# Substitutions in a minibinder against an [Fe-S]-binding protein

The target is an [Fe-S]-binding protein from Verrucomicrobiota, or possibly one domain of it. Its site combines a short, partly hydrophobic helix, a strand and several loops bearing lysines.

Target sequence: MTTPTTHSGSTGPKVGSEKLVKLSEAAASHLMGLLQKKEYPMGALKVSVVGGGCSGLQYQMELVPGAGPKDIVVESRGVRISVDPKSAVFISGSEVDFSTDLLKGGFRVTNPNARATCSCGDSFST

Starting binder, 65 residues: PEEFEEEFVAEVAETLEQAPEETVRRFFYAFLEENPDLLERVKRRSPKLREKFPEVIAEVEARLQ

The predicted pose of the binder on its target:
């Protein structure tokens, strides 16, 4: 079976699927509210992996008004996730969750690439 | 016209060269399988990646036939 490839312009971010990264229902609901409050109608959650922490890598997450032109964008449960190409490699297969727990509330990442992580959010290694 | 900037391709290739095999495999299946043009550009740019992970590349390419 042969499907023609369209040449429609593509100077914007590349679209990925939920195989790369996804949101839990709780995370998506919370992010929709935050994006509305920020007035970011094309906004996204930017997820990055940076050097740091005791295991060598750590997550950064922030709300951005739109996905960067060099990022991969995944739409999950109606919310956009924007990931730079370096970070996409290390978070492949991850899920972002959100907790309202009074002691440990906030976003959590479950990352299958993290072998020597304590709790996500501080650091991990691959 | 190219769908991916050379800077993007370079960053992906360099990152995969440094990543563990299971992480490389996961990214190939999660993203490169759906973007065969990027897969080819990464392979072309990085002989080291082809040398380190020939089995992963072969697995994904077999699925694209």

The binder's first helix lies against target Pro85, Lys86, Val89 and Phe90, while its second reaches Lys19, Leu20 and Asn113. All structures here are computer models, and all binding outcomes are predicted from them, not measured. Each round modifies the best design so far and is compared with it.

## Round 1: P20T + R26I

Binder Pro20, in a loop, grazes target Thr126. Arg26, in helix 2, lies against target Ser92, Pro112 and Asn113, hydrogen bonding to the last. With both replaced, predicted affinity is lower. Thr20 meets target Cys54, while Ile26 keeps only Ser92. Isoleucine's side chain cannot hydrogen bond, a plausible cause, although Thr20 may contribute.

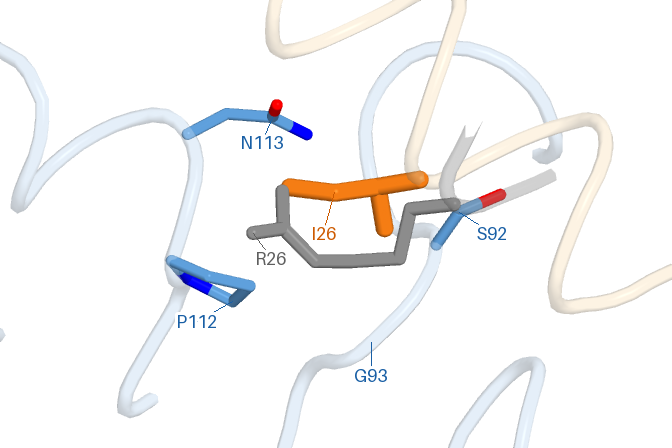
R26I near target Ser92, Pro112 and Asn113, with the old side chain gray, the new one orange and target residues blue. The close-ups each come from a single predicted structure, whose polar contacts are dashed; the description keeps to bonds found in a majority of the models.

## Round 2: A30G

Binder Ala30, in helix 2, rests on target Lys19 and Leu20. Removing its methyl group leaves predicted affinity about the same, and alanine stays. Gly30 only brushes these residues and Ser17, suggesting that the methyl contributes little.

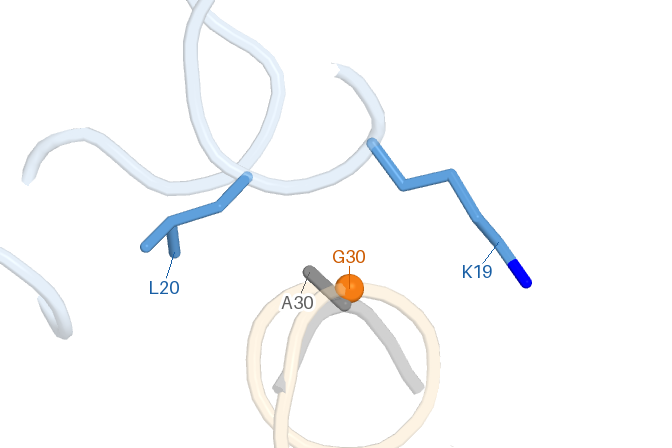
A30G beside target Lys19 and Leu20.

## Round 3: F31Y + E34D

In binder helix 2, Phe31 contacts target Gly16, Leu20 and Ile72, while Glu34 hydrogen bonds to Ser17 and forms a salt bridge with Lys19. The variant is a better predicted binder, and both substitutions are carried forward.

Tyr31 preserves the aromatic packing, and the shorter Asp34 keeps the salt bridge without the Ser17 bond. Binder Tyr29 gains a backbone hydrogen bond to target Lys19. The helix may sit more snugly against this loop, but neither substitution can be credited alone.

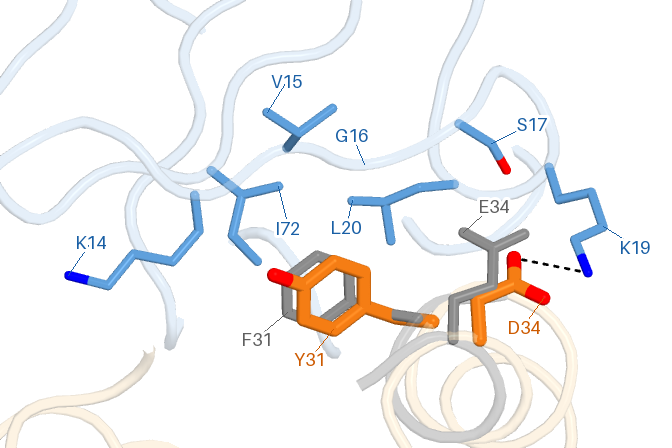
F31Y + E34D with target Gly16, Ser17, Lys19, Leu20 and Ile72.

## Round 4: T15V + T23L

Binder Thr15, in helix 1, touches target Lys86, Val89 and Phe90. Thr23, in helix 2, shares the latter two and hydrogen bonds to Asn113. The substitutions are predicted to destabilize the complex and are dropped.

Val15 keeps the same neighbors, but Leu23 loses Asn113, and binder Ala19 leaves target Phe90. Leucine's bulk or the loss of either hydroxyl could be responsible.

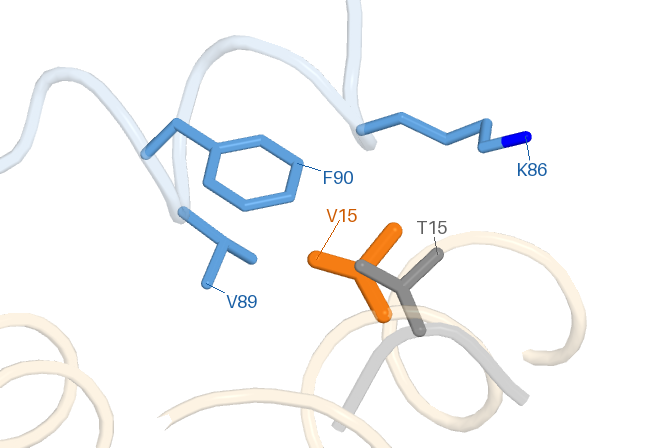
T15V against target Lys86, Val89 and Phe90.

## Round 5: P1H + R26H

The binder's terminal Pro1 has no lasting target contact, while Arg26 now touches target Pro112 and hydrogen bonds to Asn113. Predicted affinity is essentially unchanged, so the pair is not adopted. His1 remains free and His26 reproduces both interactions, suggesting that another hydrogen-bonding side chain can stand in for arginine.

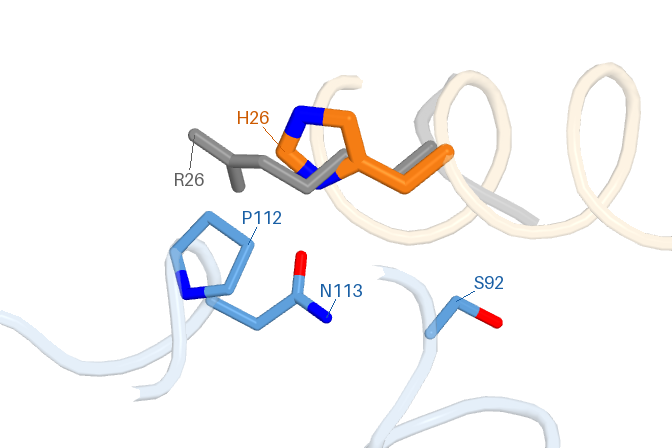
R26H near target Ser92, Pro112 and Asn113.

## Round 6: E11G + R26H

Binder Glu11, in helix 1, lies on target Pro85 and Lys86, near the like-charged Asp84. Arg26 again starts against Pro112 and Asn113. This combination is a poorer predicted binder.

His26 keeps the Asn113 hydrogen bond, whereas Gly11 scarcely reaches Lys86. Given round 5, glycine is the likelier cause: it removes the charge repulsion but sacrifices packing and tends to weaken helices.

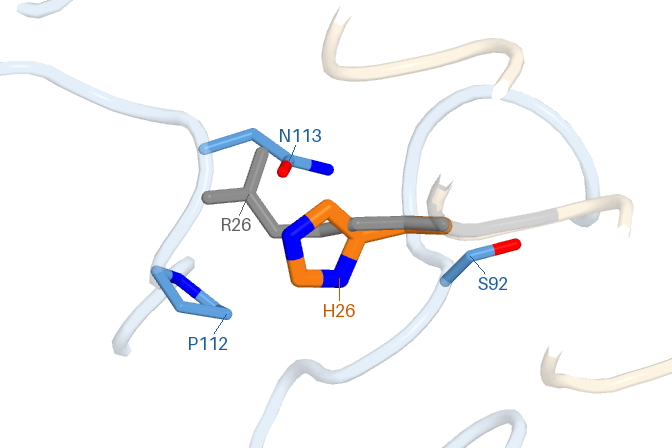
R26H, made alongside E11G, with target Ser92, Pro112 and Asn113.

## Round 7: A30F

A large ring replaces binder Ala30, the neighbor of target Lys19 and Leu20. The variant is a comparable predicted binder, and alanine is retained.

Phe30 touches target Lys19, Ser92 and Gly93. Binder Arg26 gains a hydrogen bond to the Ser92 backbone but leaves Pro112, and Thr23 loses Asn113. Gains and losses appear to cancel.

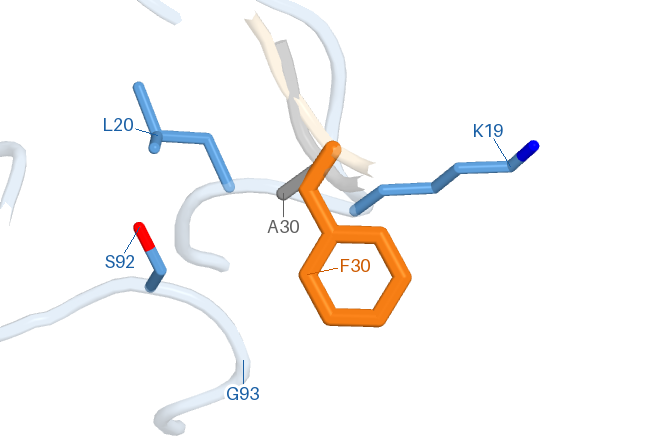
A30F among target Lys19, Leu20, Ser92 and Gly93.

## Round 8: P1Q + R26Q

Glutamine replaces both the binder's free Pro1 and Arg26, the partner of target Pro112 and Asn113. Predicted affinity holds about level, and neither substitution is kept.

Gln1 skims target Ser8. Gln26 preserves the hydrogen bond to Asn113, while binder Thr23 loses its own. That second bond seems dispensable, so its loss alone probably does not explain round 4.

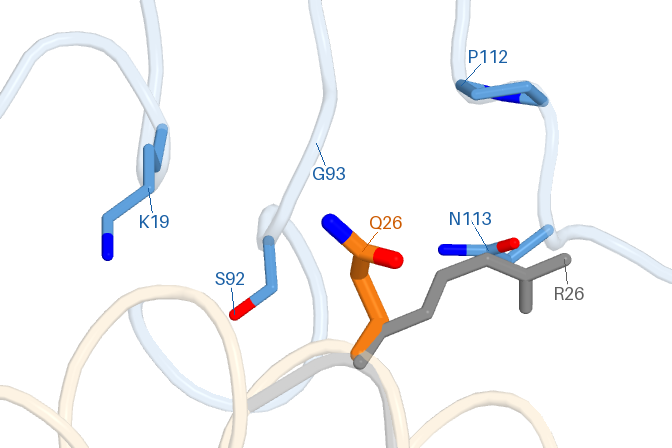
R26Q near target Ser92, Pro112 and Asn113.

## Round 9: E2D + F27E

Binder Glu2, in the opening loop, has no regular partner. Phe27, in helix 2, sits against target Leu20, Ala88 and Val89. Predicted affinity is far lower, and the variant cannot be placed reliably on the target. The probable cause is Glu27, which offers a charge to a hydrophobic patch, although it is not tested alone.

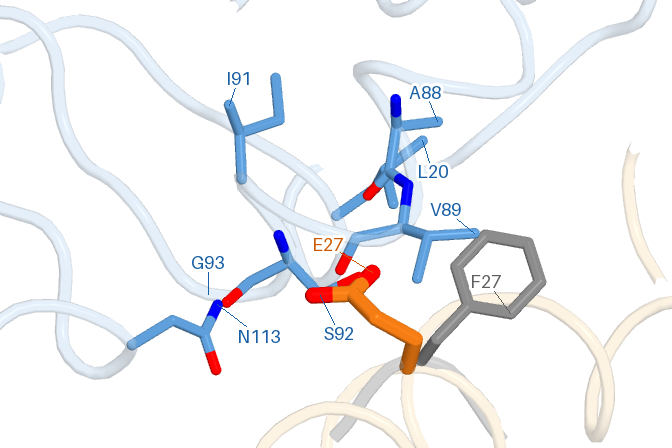
F27E near target Leu20, Ala88 and Val89, with the variant laid onto the earlier design's pose.

## Round 10: T15D + N35M

Binder Thr15 lies against target Lys86, Val89 and Phe90, while Asn35, in a loop, grazes Val15. The pair is predicted to destabilize the complex greatly, and no trustworthy binding mode emerges. Burying aspartate beside Val89 and Phe90 would be costly, making it a stronger suspect than the peripheral methionine.

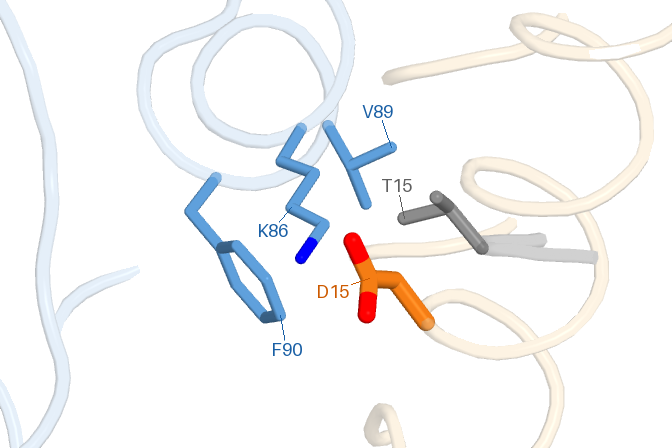
T15D beside target Lys86, Val89 and Phe90.

## Round 11: P1H

Binder Pro1, which has no persistent target contact, is now replaced on its own. Predicted affinity is higher, and His1 is carried forward.

Histidine finds no steady partner either, and binder Tyr31 loses its contact with target Leu20. The contacts do not explain the gain. In hindsight, His26 may have offset a benefit from His1 in round 5.

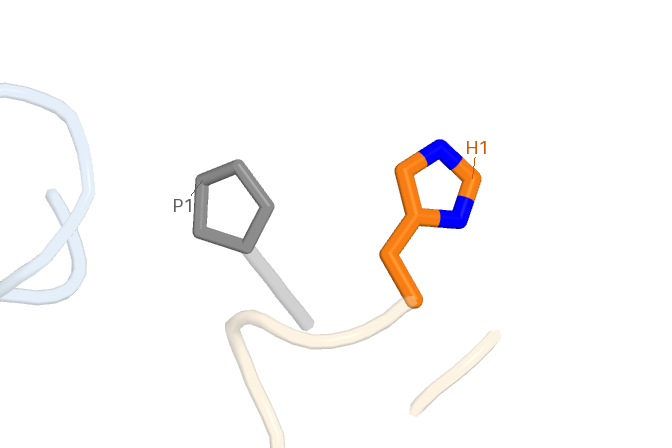
P1H, with the old binder laid onto the new pose and no target residue close enough to draw.

## Round 12: R26E + Y31F

Binder Arg26 engages target Pro112 and Asn113, and Tyr31 rests on Gly16 and Ile72. The result is a much poorer predicted binder.

The pose shifts, neither new residue holds a steady contact, and binder Glu5 loses a salt bridge to target Lys14. Since the starting design accommodates Phe31, the charge reversal at position 26 is the likelier cause.

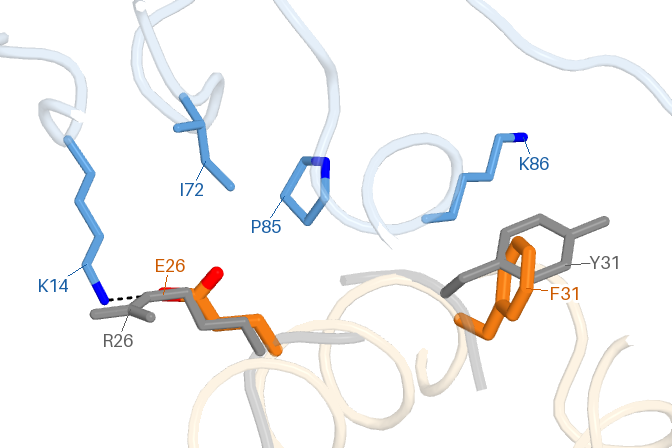
R26E + Y31F with target Lys14, Ile72, Pro85 and Lys86, the old binder laid onto the new pose.

## Round 13: E11R + E33R

Binder Glu11 lies on target Pro85 and Lys86, and Glu33, in helix 2, now only brushes Lys19. Reversing both charges makes predicted affinity far lower, leaving the binder's position uncertain. Each arginine would sit near a target lysine, so repulsion is a reasonable explanation, though their effects cannot be separated.

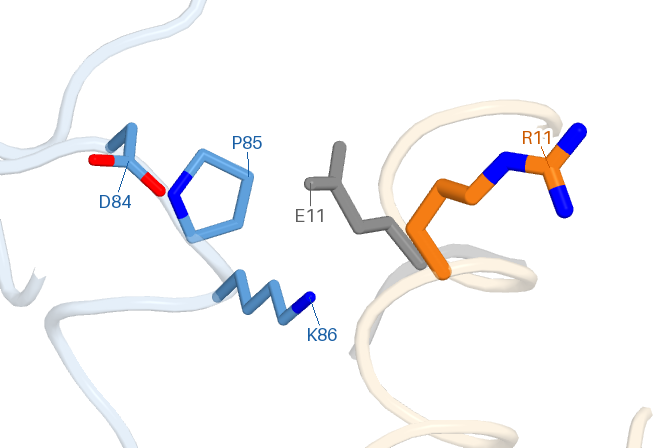
E11R near target Asp84, Pro85 and Lys86, with the variant laid onto the earlier design's pose.

## Round 14: E7M + A30R

Binder Glu7, in helix 1, forms a salt bridge with target Lys70, while Ala30 touches Lys19 and Leu20. These substitutions are predicted to destabilize the complex severely.

Met7 still touches Lys70 but cannot pair with its charge. Arg30 meets Lys19, Ser92 and Gly93, as the tolerated Phe30 does, so size alone is an unlikely cause. The lost salt bridge, the positive charge beside Lys19, or both may be responsible.

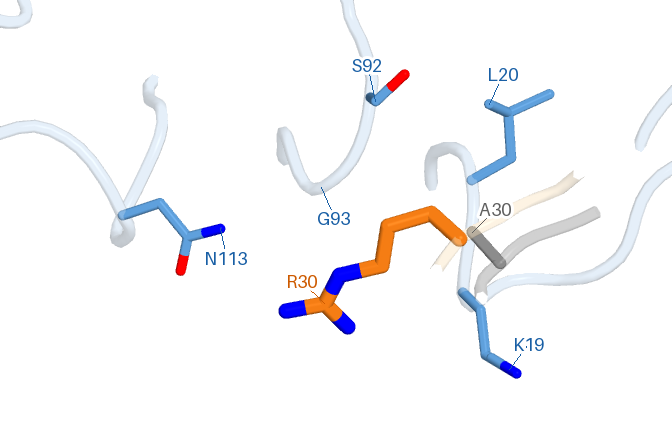
A30R among target Lys19, Leu20, Ser92 and Gly93.

## Round 15: V12A + E22A

Binder Val12, in helix 1, and Glu22, in helix 2, make only glancing contacts with target Pro85 and Asn113, respectively. With alanine at both positions, predicted affinity is much lower.

Ala12 grazes target Val89, and Ala22 still brushes Asn113. Elsewhere some contacts form, but binder Phe4, Glu11 and Ala19 lose target Lys14, Lys86 and Phe90, respectively. The local contacts hardly explain so large an effect; the original side chains may help support the binder's shape.

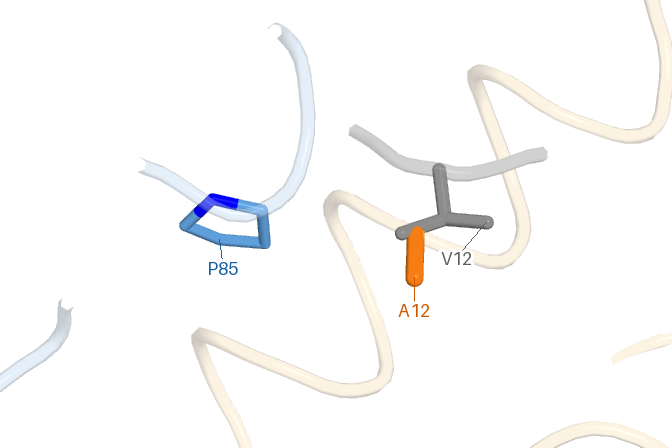
V12A near target Pro85.

## Round 16: H1S + E11I

Binder His1 has no stable target contact, and Glu11 lies on target Pro85 and Lys86. The substitutions are predicted to stabilize the complex, and both are kept.

Ser1 remains free, while Ile11 retains both neighbors. Isoleucine plausibly suits the proline ring and the hydrocarbon part of lysine without placing a negative charge near target Asp84. However, position 1 has mattered before, so the credit cannot go to Ile11 alone.

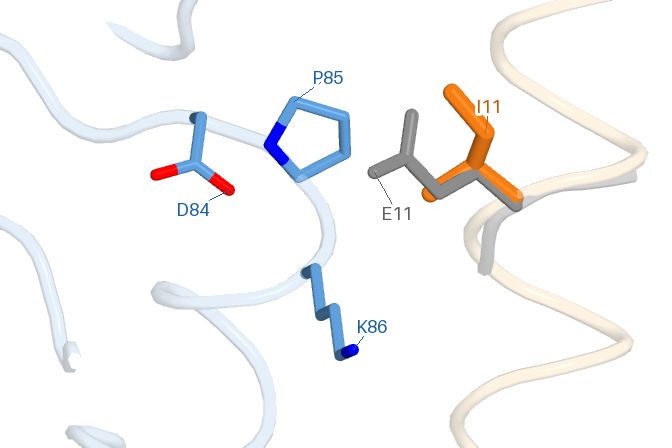
E11I beside target Asp84, Pro85 and Lys86.

## The resulting design

The best design overall comes from round 16 and differs from the start by P1S + E11I + F31Y + E34D. It is a far better predicted binder than the starting design, with a confidently modeled interface.

Final binder: SEEFEEEFVAIVAETLEQAPEETVRRFFYAYLEDNPDLLERVKRRSPKLREKFPEVIAEVEARLQ

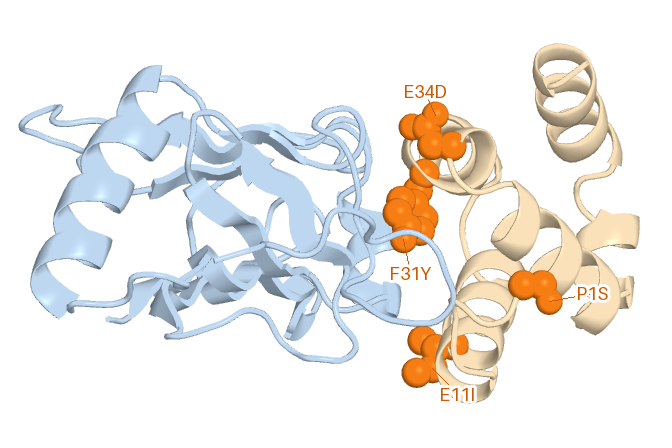
The final complex, with the target pale blue, the binder pale orange and side chains that differ from the start as orange spheres.

## What this target wants from a binder

The predictions favor a largely hydrophobic center with acidic residues around it. Binder Phe8 and Tyr31 flank target Ile72, and Phe27 covers Leu20, Ala88 and Val89. Position 11 appears to need a side chain that packs on target Pro85 and Lys86, such as isoleucine. Threonines at 15 and 23 are favored against target Val89 and Phe90.

At the rim, binder Glu5 pairs with target Lys14, Glu7 with Lys70, and Glu33 and Asp34 with Lys19. Position 26 favors a hydrogen bond to target Asn113, which arginine, histidine and glutamine all supply. Position 30 tolerates uncharged residues from glycine to phenylalanine.

The predictions argue against acids at binder positions 15, 26 and 27, arginines near the target's lysines, glycine at 11, and trimming Val12 and Glu22 together. Each of these warnings comes from paired substitutions, so the role of any single residue remains an inference.